Interviewer: The target is galectin-2, a mammalian galactoside-binding protein.

Its sequence: MSEKFEVKDLNMKPGMSLKIKGKIHNDVDRFLINLGQGKETLNLHFNPRFDESTIVCNTSEGGRWGQEQRENHMCFSPGSEVKITITFQDKDFKVTLPDGHQLTFPNRLGHNQLHYLSMGGLQISSFKLE

The starting 72-residue minibinder: SNVVEAEAPPPFTLRRITITTTPDGKEVRIVDEPLPDAPAGAAAPRRRERVFRVPASPDPSLEFRFRPLPPR

Here is the predicted structure of the unmutated complex.
């Protein structure tokens, strides 16, 4: 699955939230949201996998994946509309799922600004940075 | 919040949409281009680029909305 939506020069600082609304494509096994410094340096890779019934989160540095964090929680399905909130805090991310469940993922790379957003498998209707 | 509305070409599946802000924060550039690995014979136009002015506002939040193209 190639990435189909990118935002460069995102100026996301600690305390800010990114709210994403969209619809998961009908014919995908997974969708993803990436936040970081660029295509190969991702502070957060958020990857719900329908084919594994698992939400997978990771970090990428220079195109190399770190240790996966897995949640056996699935509130997403192909073709559904979604609202996802990602809050960037100093040392971690809080991801609020459509059912109100929150997961936490550490900011392993330690950057205090995020410059890059990408998404795949998701038809975006809006996003808001606040 | 400041709202930027853009027409998204349907479907997103064969194109990359890139949003970039200028360093002064006053303009938003939206680039819509074919994916590098798009199949031969894709009818999508070449790269399109649009620039929007961000309205002056004390509200630091920024929202993007993507509307379907009108029918032809």
């Amino acid at each position: 699955m190639s990435e189909k939506f990118e935002v460069k020069d995102l100026n996301m600082k600690p305390g800010m939230s990114l709210k994403i609304k969209g619809k998961i494509h009908n014919d995908v096994d997974r969708f993803l949201i990436n936040l970081g410094q660029g295509k190969e340096t991702l502070n957060l890779h958020f990857n719900p996998r329908f084919d594994e019934s698992t939400i997978v989160c990771n970090t990428s540095e220079g195109g190399r994946w770190g240790q996966e964090q897995r949640e056996n929680h699935m509130c997403f399905s192909p073709g559904s509309e979604v609202k996802i909130t990602i809050t960037f805090q100093d040392k971690d991310f809080k991801v609020t799922l459509p059912d109100g469940h929150q997961l936490t993922f550490p900011n392993r790379l330690g950057h205090n600004q995020l410059h890059y957003l990408s998404m795949g498998g998701l038809q975006i209707s809006s996003f808001k940075l606040e | 919040s400041n709202v930027v509305e853009a027409e998204a070409p349907p479907p997103f599946t064969l194109r990359r949409i890139t949003i970039t802000t200028t360093p002064d924060g006053k303009e938003v550039r939206i680039v819509d281009e074919p994916l590098p690995d798009a199949p031969a014979g894709a009818a999508a136009p070449r790269r399109r680029e649009r620039v929007f002015r961000v309205p002056a506002s004390p509200d630091p939040s920024l929202e993007f909305r993507f509307r379907p193209l009108p029918p032809r």

Which site matters?

Designer: The target's stretches Glu3 to Asn11 and Ile124 to Glu130, both mostly strand. All structures and binding effects here are inferred by computation, not observed.

Interviewer: Our first incumbent, or best design so far, has no reliable pose, hence no known contacts. After T13S, in its second strand, does it attach better?

Designer: No, about as before, by prediction. Removing a methyl group leaves the pose unresolved.

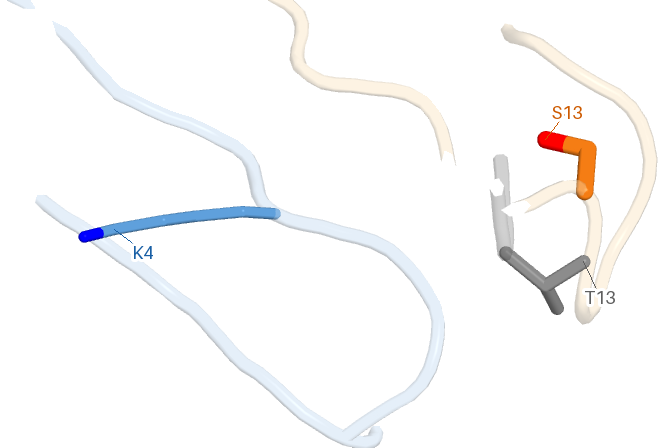
T13S near target Lys4, with the old side chain gray, the new one orange and target residues blue. Only one of the repeated predictions is pictured each time, with dashes for its possible hydrogen bonds; some don't hold up in repeat predictions, and the text doesn't count them.

Interviewer: Where does F12G/T21V/S61L/F66I land, changing two loop and two strand positions, again without known contacts?

Designer: Below the incumbent, as modelled. No dependable pose emerges to explain why.

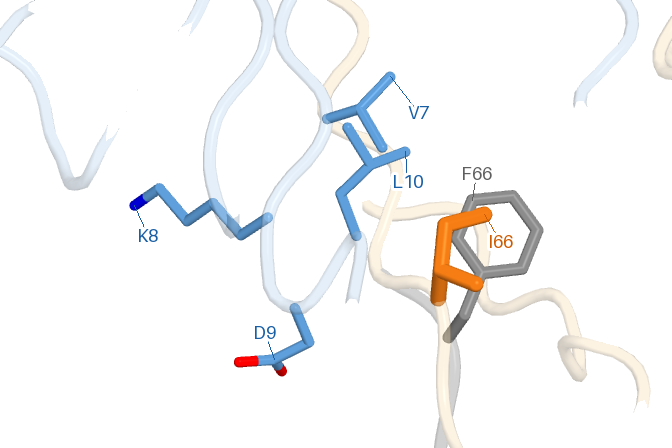
F66I with target Val7, Lys8, Asp9 and Leu10, the old binder overlaid on the new pose.

Interviewer: I need something at least as good as the incumbent. Does L14M/R15L/T21R/L62F, all at strand positions with no established partners, clear that bar?

Designer: Yes, it is predicted to surpass it by far and becomes the incumbent. Binder Met14 rests against target Lys4, Phe5 and Glu6. Leu15 touches Phe5 and makes backbone hydrogen bonds with Lys4 and Glu6. Phe62 pairs its backbone with target Leu129, and Arg21 grazes Asn11. The binder's second and fifth strands apparently pair with the target's, though this trial cannot apportion credit.

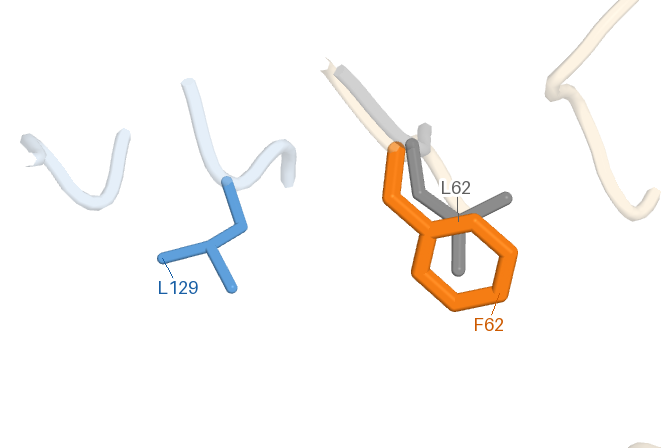
L62F beside target Leu129.

Interviewer: Binder Ala42 sits in a loop without lasting target contact. Should we expect A42V to help?

Designer: No, expect no meaningful change. Valine makes no lasting contact either.

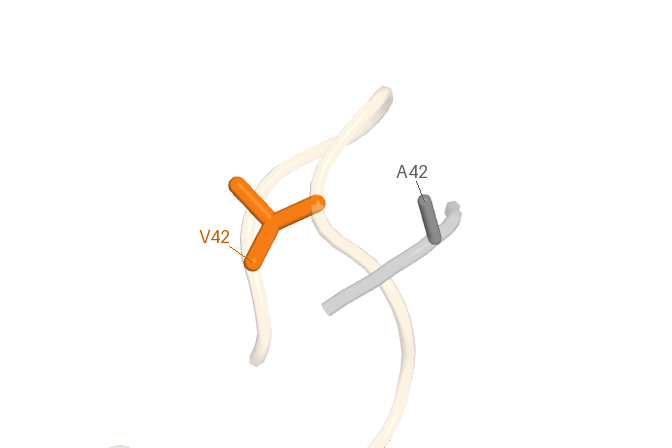
A42V, the old binder overlaid on the new pose, with no target residue close enough to draw.

Interviewer: Next is N2R/E5P/M14V/I19V. Binder Asn2 and Glu5, in the first strand, lack steady contacts; Met14 touches target Lys4 through Glu6, and Ile19 pairs with Lys8. Does it hold on as well?

Designer: No, the predicted hold is far weaker, and the pose becomes uncertain. Valine may lack methionine's reach, or proline may disrupt the first strand; the effects cannot be separated.

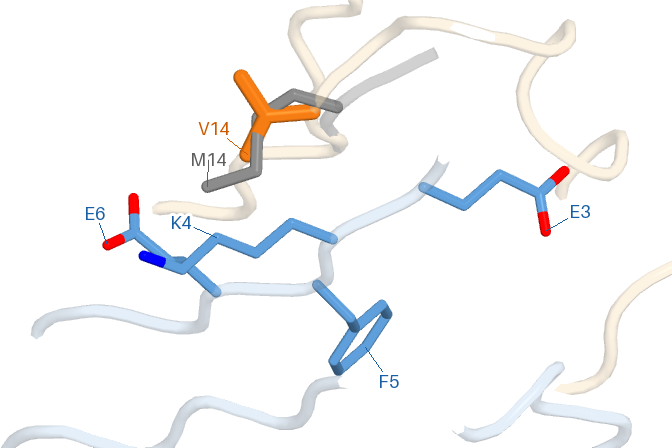
M14V with target Glu3, Lys4, Phe5 and Glu6.

Interviewer: Binder Phe66 contacts target Phe5, Ile124, Ser125 and Phe127, with a backbone bond to Ser125. Does F66Q attach better?

Designer: No, predicted attachment is about the same. Glutamine keeps the Ser125 interactions and hydrogen-bonds to target Gln123. Binder Phe62 gains contact with Phe127, and Phe64 with Phe5, while Met14, Arg16 and Ile17 lose packing against Phe5, Glu6 and Phe127, respectively. The gains may offset the losses.

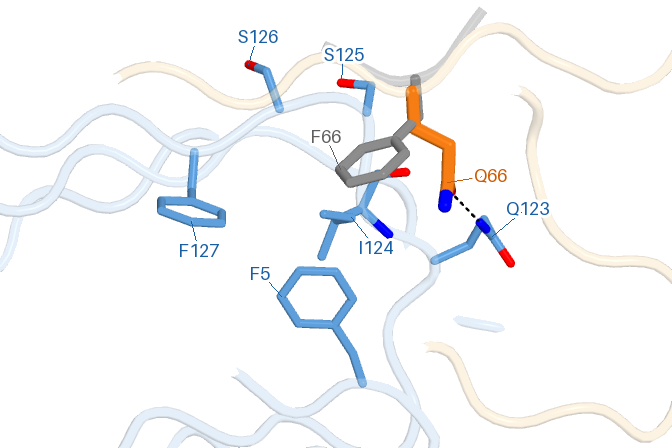
F66Q with target Phe5 and Gln123 through Phe127.

Interviewer: Where does T18V/I19K/F62M/E63S land? Binder Thr18 brushes target Lys8 and Asp9, Ile19 and Phe62 pair with Lys8 and Leu129, and Glu63 lies against Lys128.

Designer: Far below the incumbent in the predictions. Met62 retains its pairing, but Lys19 loses it, merely brushing Asp9. Val18 has no steady contact, and Ser63 only skims Phe127 and Lys128. Binder Arg16 also loses its salt bridge to Glu6, and Met14 its Phe5 contact. Both strands seem loosened, with no single substitution clearly responsible.

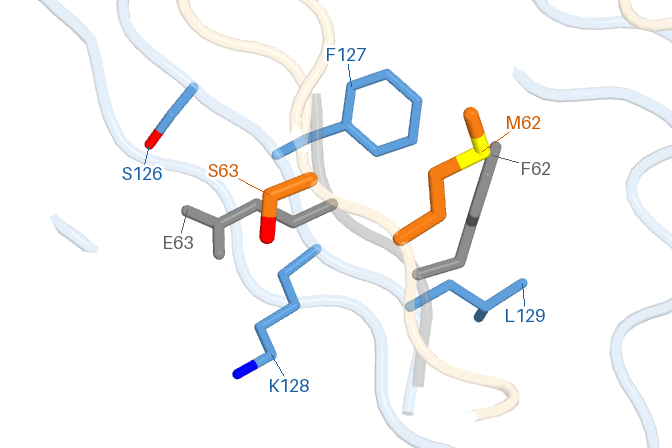
F62M/E63S with target Ser126 through Leu129.

Interviewer: Binder Phe64 meets target Phe127 through both packing and backbone hydrogen bonding. Does F64R at least match the incumbent?

Designer: No, it is predicted to fall far short, with no trustworthy pose. A charged side chain probably suits this hydrophobic spot poorly, since burying it costs favorable interactions with water.

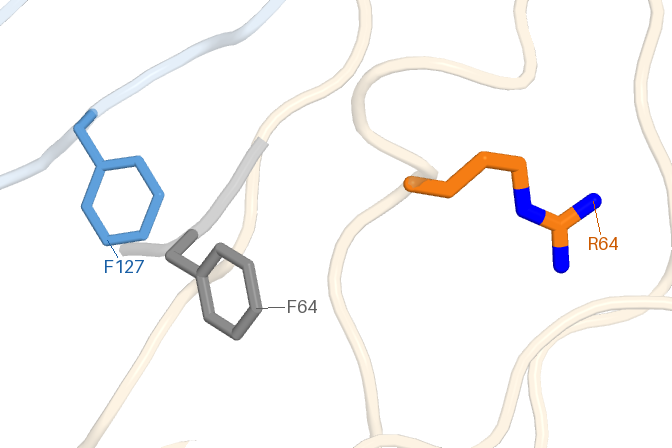
F64R near target Phe127, the variant overlaid on the earlier design's pose.

Interviewer: Back to binder Phe66, against target Phe5, Ile124, Ser125 and Phe127. Should F66Y improve things?

Designer: No, expect a decline. Tyrosine keeps Ile124 and Ser125 but loses both phenylalanines. Neighboring contacts shift much as with glutamine, and binder Arg16 gains Lys8. Polarity alone cannot explain it, since glutamine is tolerated. Perhaps the rigid, hydroxyl-tipped ring fits awkwardly, without a compensating bond to Gln123.

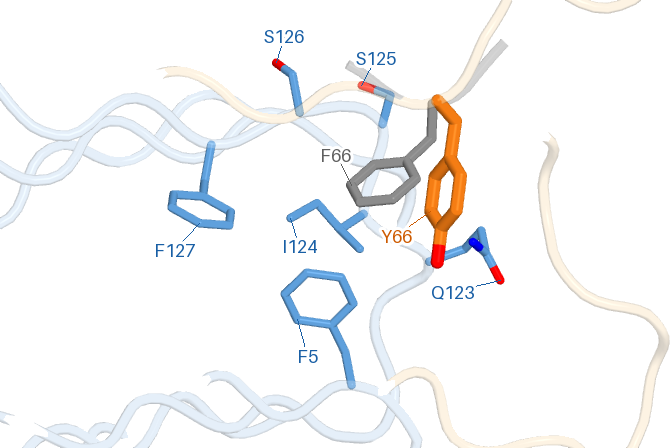
F66Y with target Phe5 and Gln123 through Phe127.

Interviewer: Binder Arg16 lies against target Glu6 and forms a salt bridge with it. Does R16Q hold on as well?

Designer: Yes, just as well in the model. Glutamine hydrogen-bonds to Glu6, suggesting that a neutral polar partner suffices.

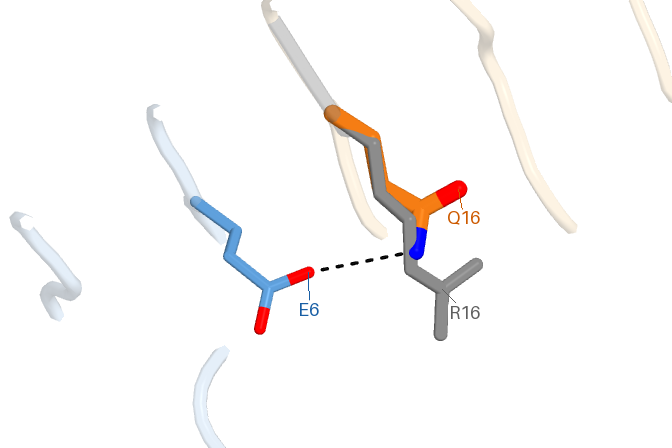
R16Q beside target Glu6.

Interviewer: Leu35, in a binder loop, leans on target Lys4. Does L35E attach better?

Designer: No, it is predicted to attach less well. Glutamate keeps the contact and adds a salt bridge to Lys4, while binder Met14, Arg16 and Ile17 lose packing. F66Q tolerates those same losses, so contacts don't fully explain this. An exposed charge pair may simply be worth less than leucine's nonpolar surface.

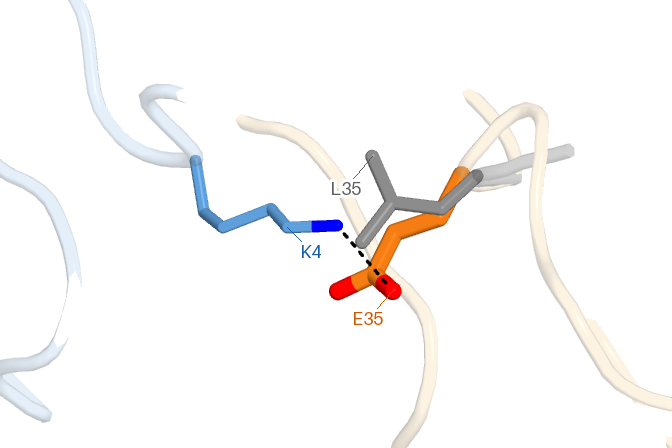
L35E beside target Lys4.

Interviewer: Where does M14D/I19Q/F64M/F66L land? The old residues engage target Lys4 through Glu6, Lys8, Phe127, and the patch around Ile124, respectively.

Designer: Far below, by computation, and the pose is no longer reliable. Aspartate near target Glu6 could be repelled, and two aromatic rings disappear, but no substitution is isolated.

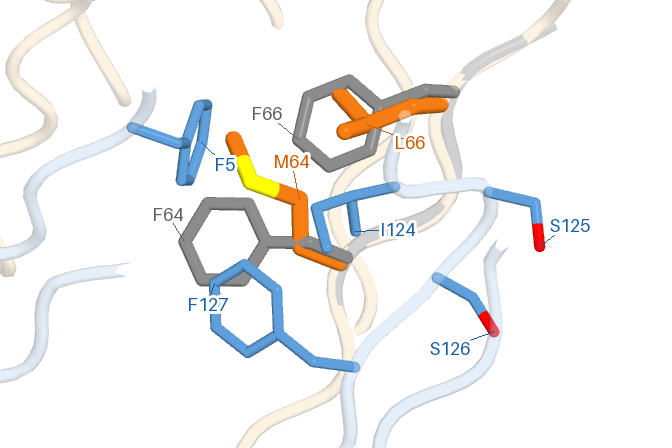
F64M/F66L with target Phe5 and Ile124 through Phe127.

Interviewer: Binder Arg21 only grazes target Asn11. Is R21T, restoring the starting residue, at least as good as the incumbent?

Designer: Yes, it is predicted to match it, so the incumbent stays. Threonine has no steady contact, suggesting that Arg21 contributes little.

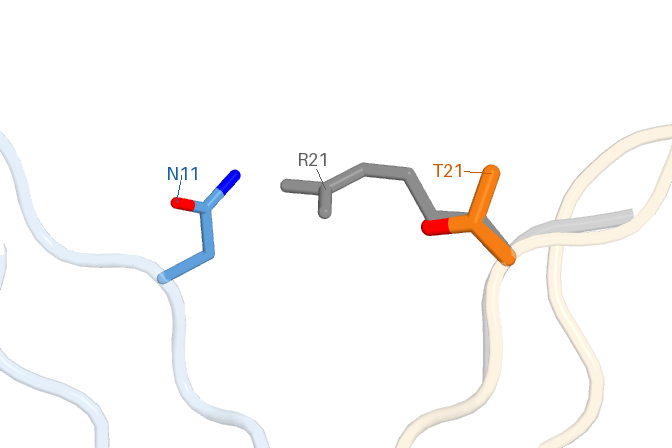
R21T near target Asn11.

Interviewer: Binder Phe62 pairs its backbone with target Leu129. Should we expect improvement from F62L, another reversion?

Designer: Yes, improvement is expected, and this becomes the incumbent. Leucine keeps the same backbone bond, so contacts don't explain the gain. The smaller side chain may be easier to accommodate.

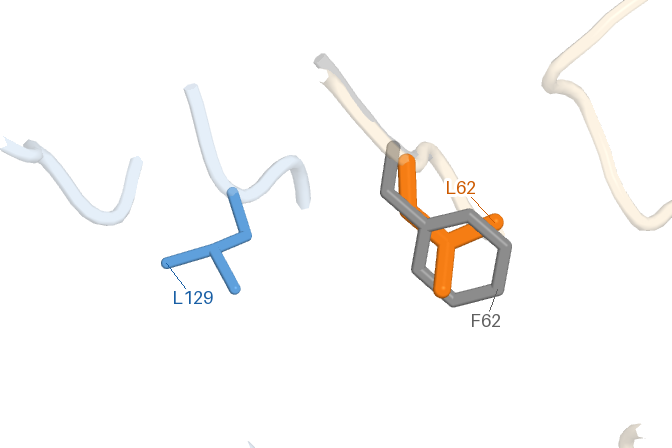
F62L beside target Leu129.

Interviewer: Phe12, in a binder loop, has no persistent target contact. Does F12G hold on as well?

Designer: Yes, the modelled hold is about equal. Glycine just brushes target Ser2, so the ring seems dispensable.

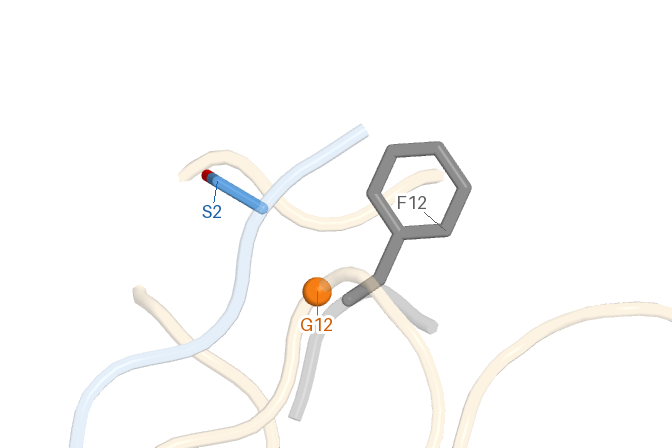
F12G near target Ser2.

Interviewer: Binder Leu15 touches target Phe5 and bonds through its backbone to Lys4 and Glu6. After the reversion L15R, does the binder attach better?

Designer: Yes, it is predicted to attach better and becomes the incumbent. Arginine keeps the same contacts, leaving the gain unexplained. Its long stem may cover Phe5 while its charged tip stays in water.

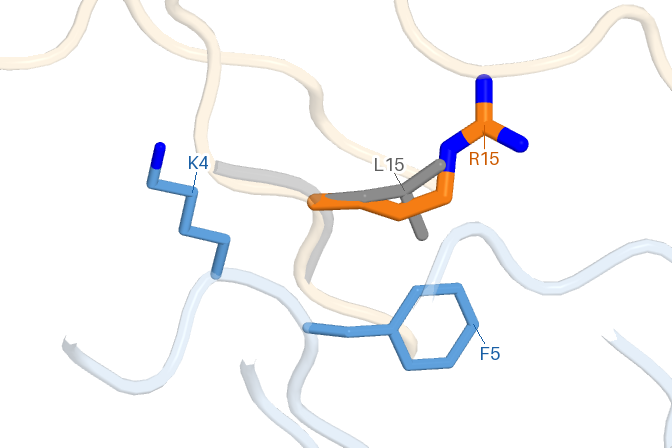
L15R with target Lys4 and Phe5.

Interviewer: Which design is best overall?

Designer: That one, with a confident interface and far better predicted binding than the start. Only L14M/T21R remains. Since reverting Arg21 changes little, Met14 is probably the key, although L14M is never tried alone.

The final sequence: SNVVEAEAPPPFTMRRITITRTPDGKEVRIVDEPLPDAPAGAAAPRRRERVFRVPASPDPSLEFRFRPLPPR

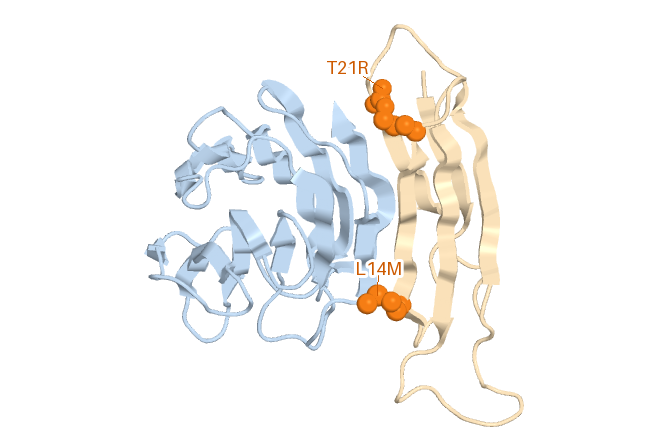
The final complex, with the target pale blue, the binder pale orange and side chains differing from the start as orange spheres.

Interviewer: What does this target want from a binder?

Designer: The predictions favor backbone pairing along two strands: binder Arg15, Ile17 and Ile19 with target Lys4, Glu6 and Lys8, and binder Leu62, Phe64 and Phe66 with target Leu129, Phe127 and Ser125.

Hydrophobic side chains cover the target's Phe5, Val7 and Phe127: methionine at 14, isoleucine at 17 and phenylalanine at 64. Position 66 takes phenylalanine or glutamine, and 16 takes arginine or glutamine to meet Glu6. Arginine is favored over leucine at 15, and leucine over phenylalanine at 62. Leu35 rests against target Lys4, and Glu63 against Lys128.

The predictions argue against arginine at 64, tyrosine at 66 and glutamate at 35, despite its salt bridge. Replacing Met14 or Ile19 also looks risky, though that evidence comes only from combined substitutions.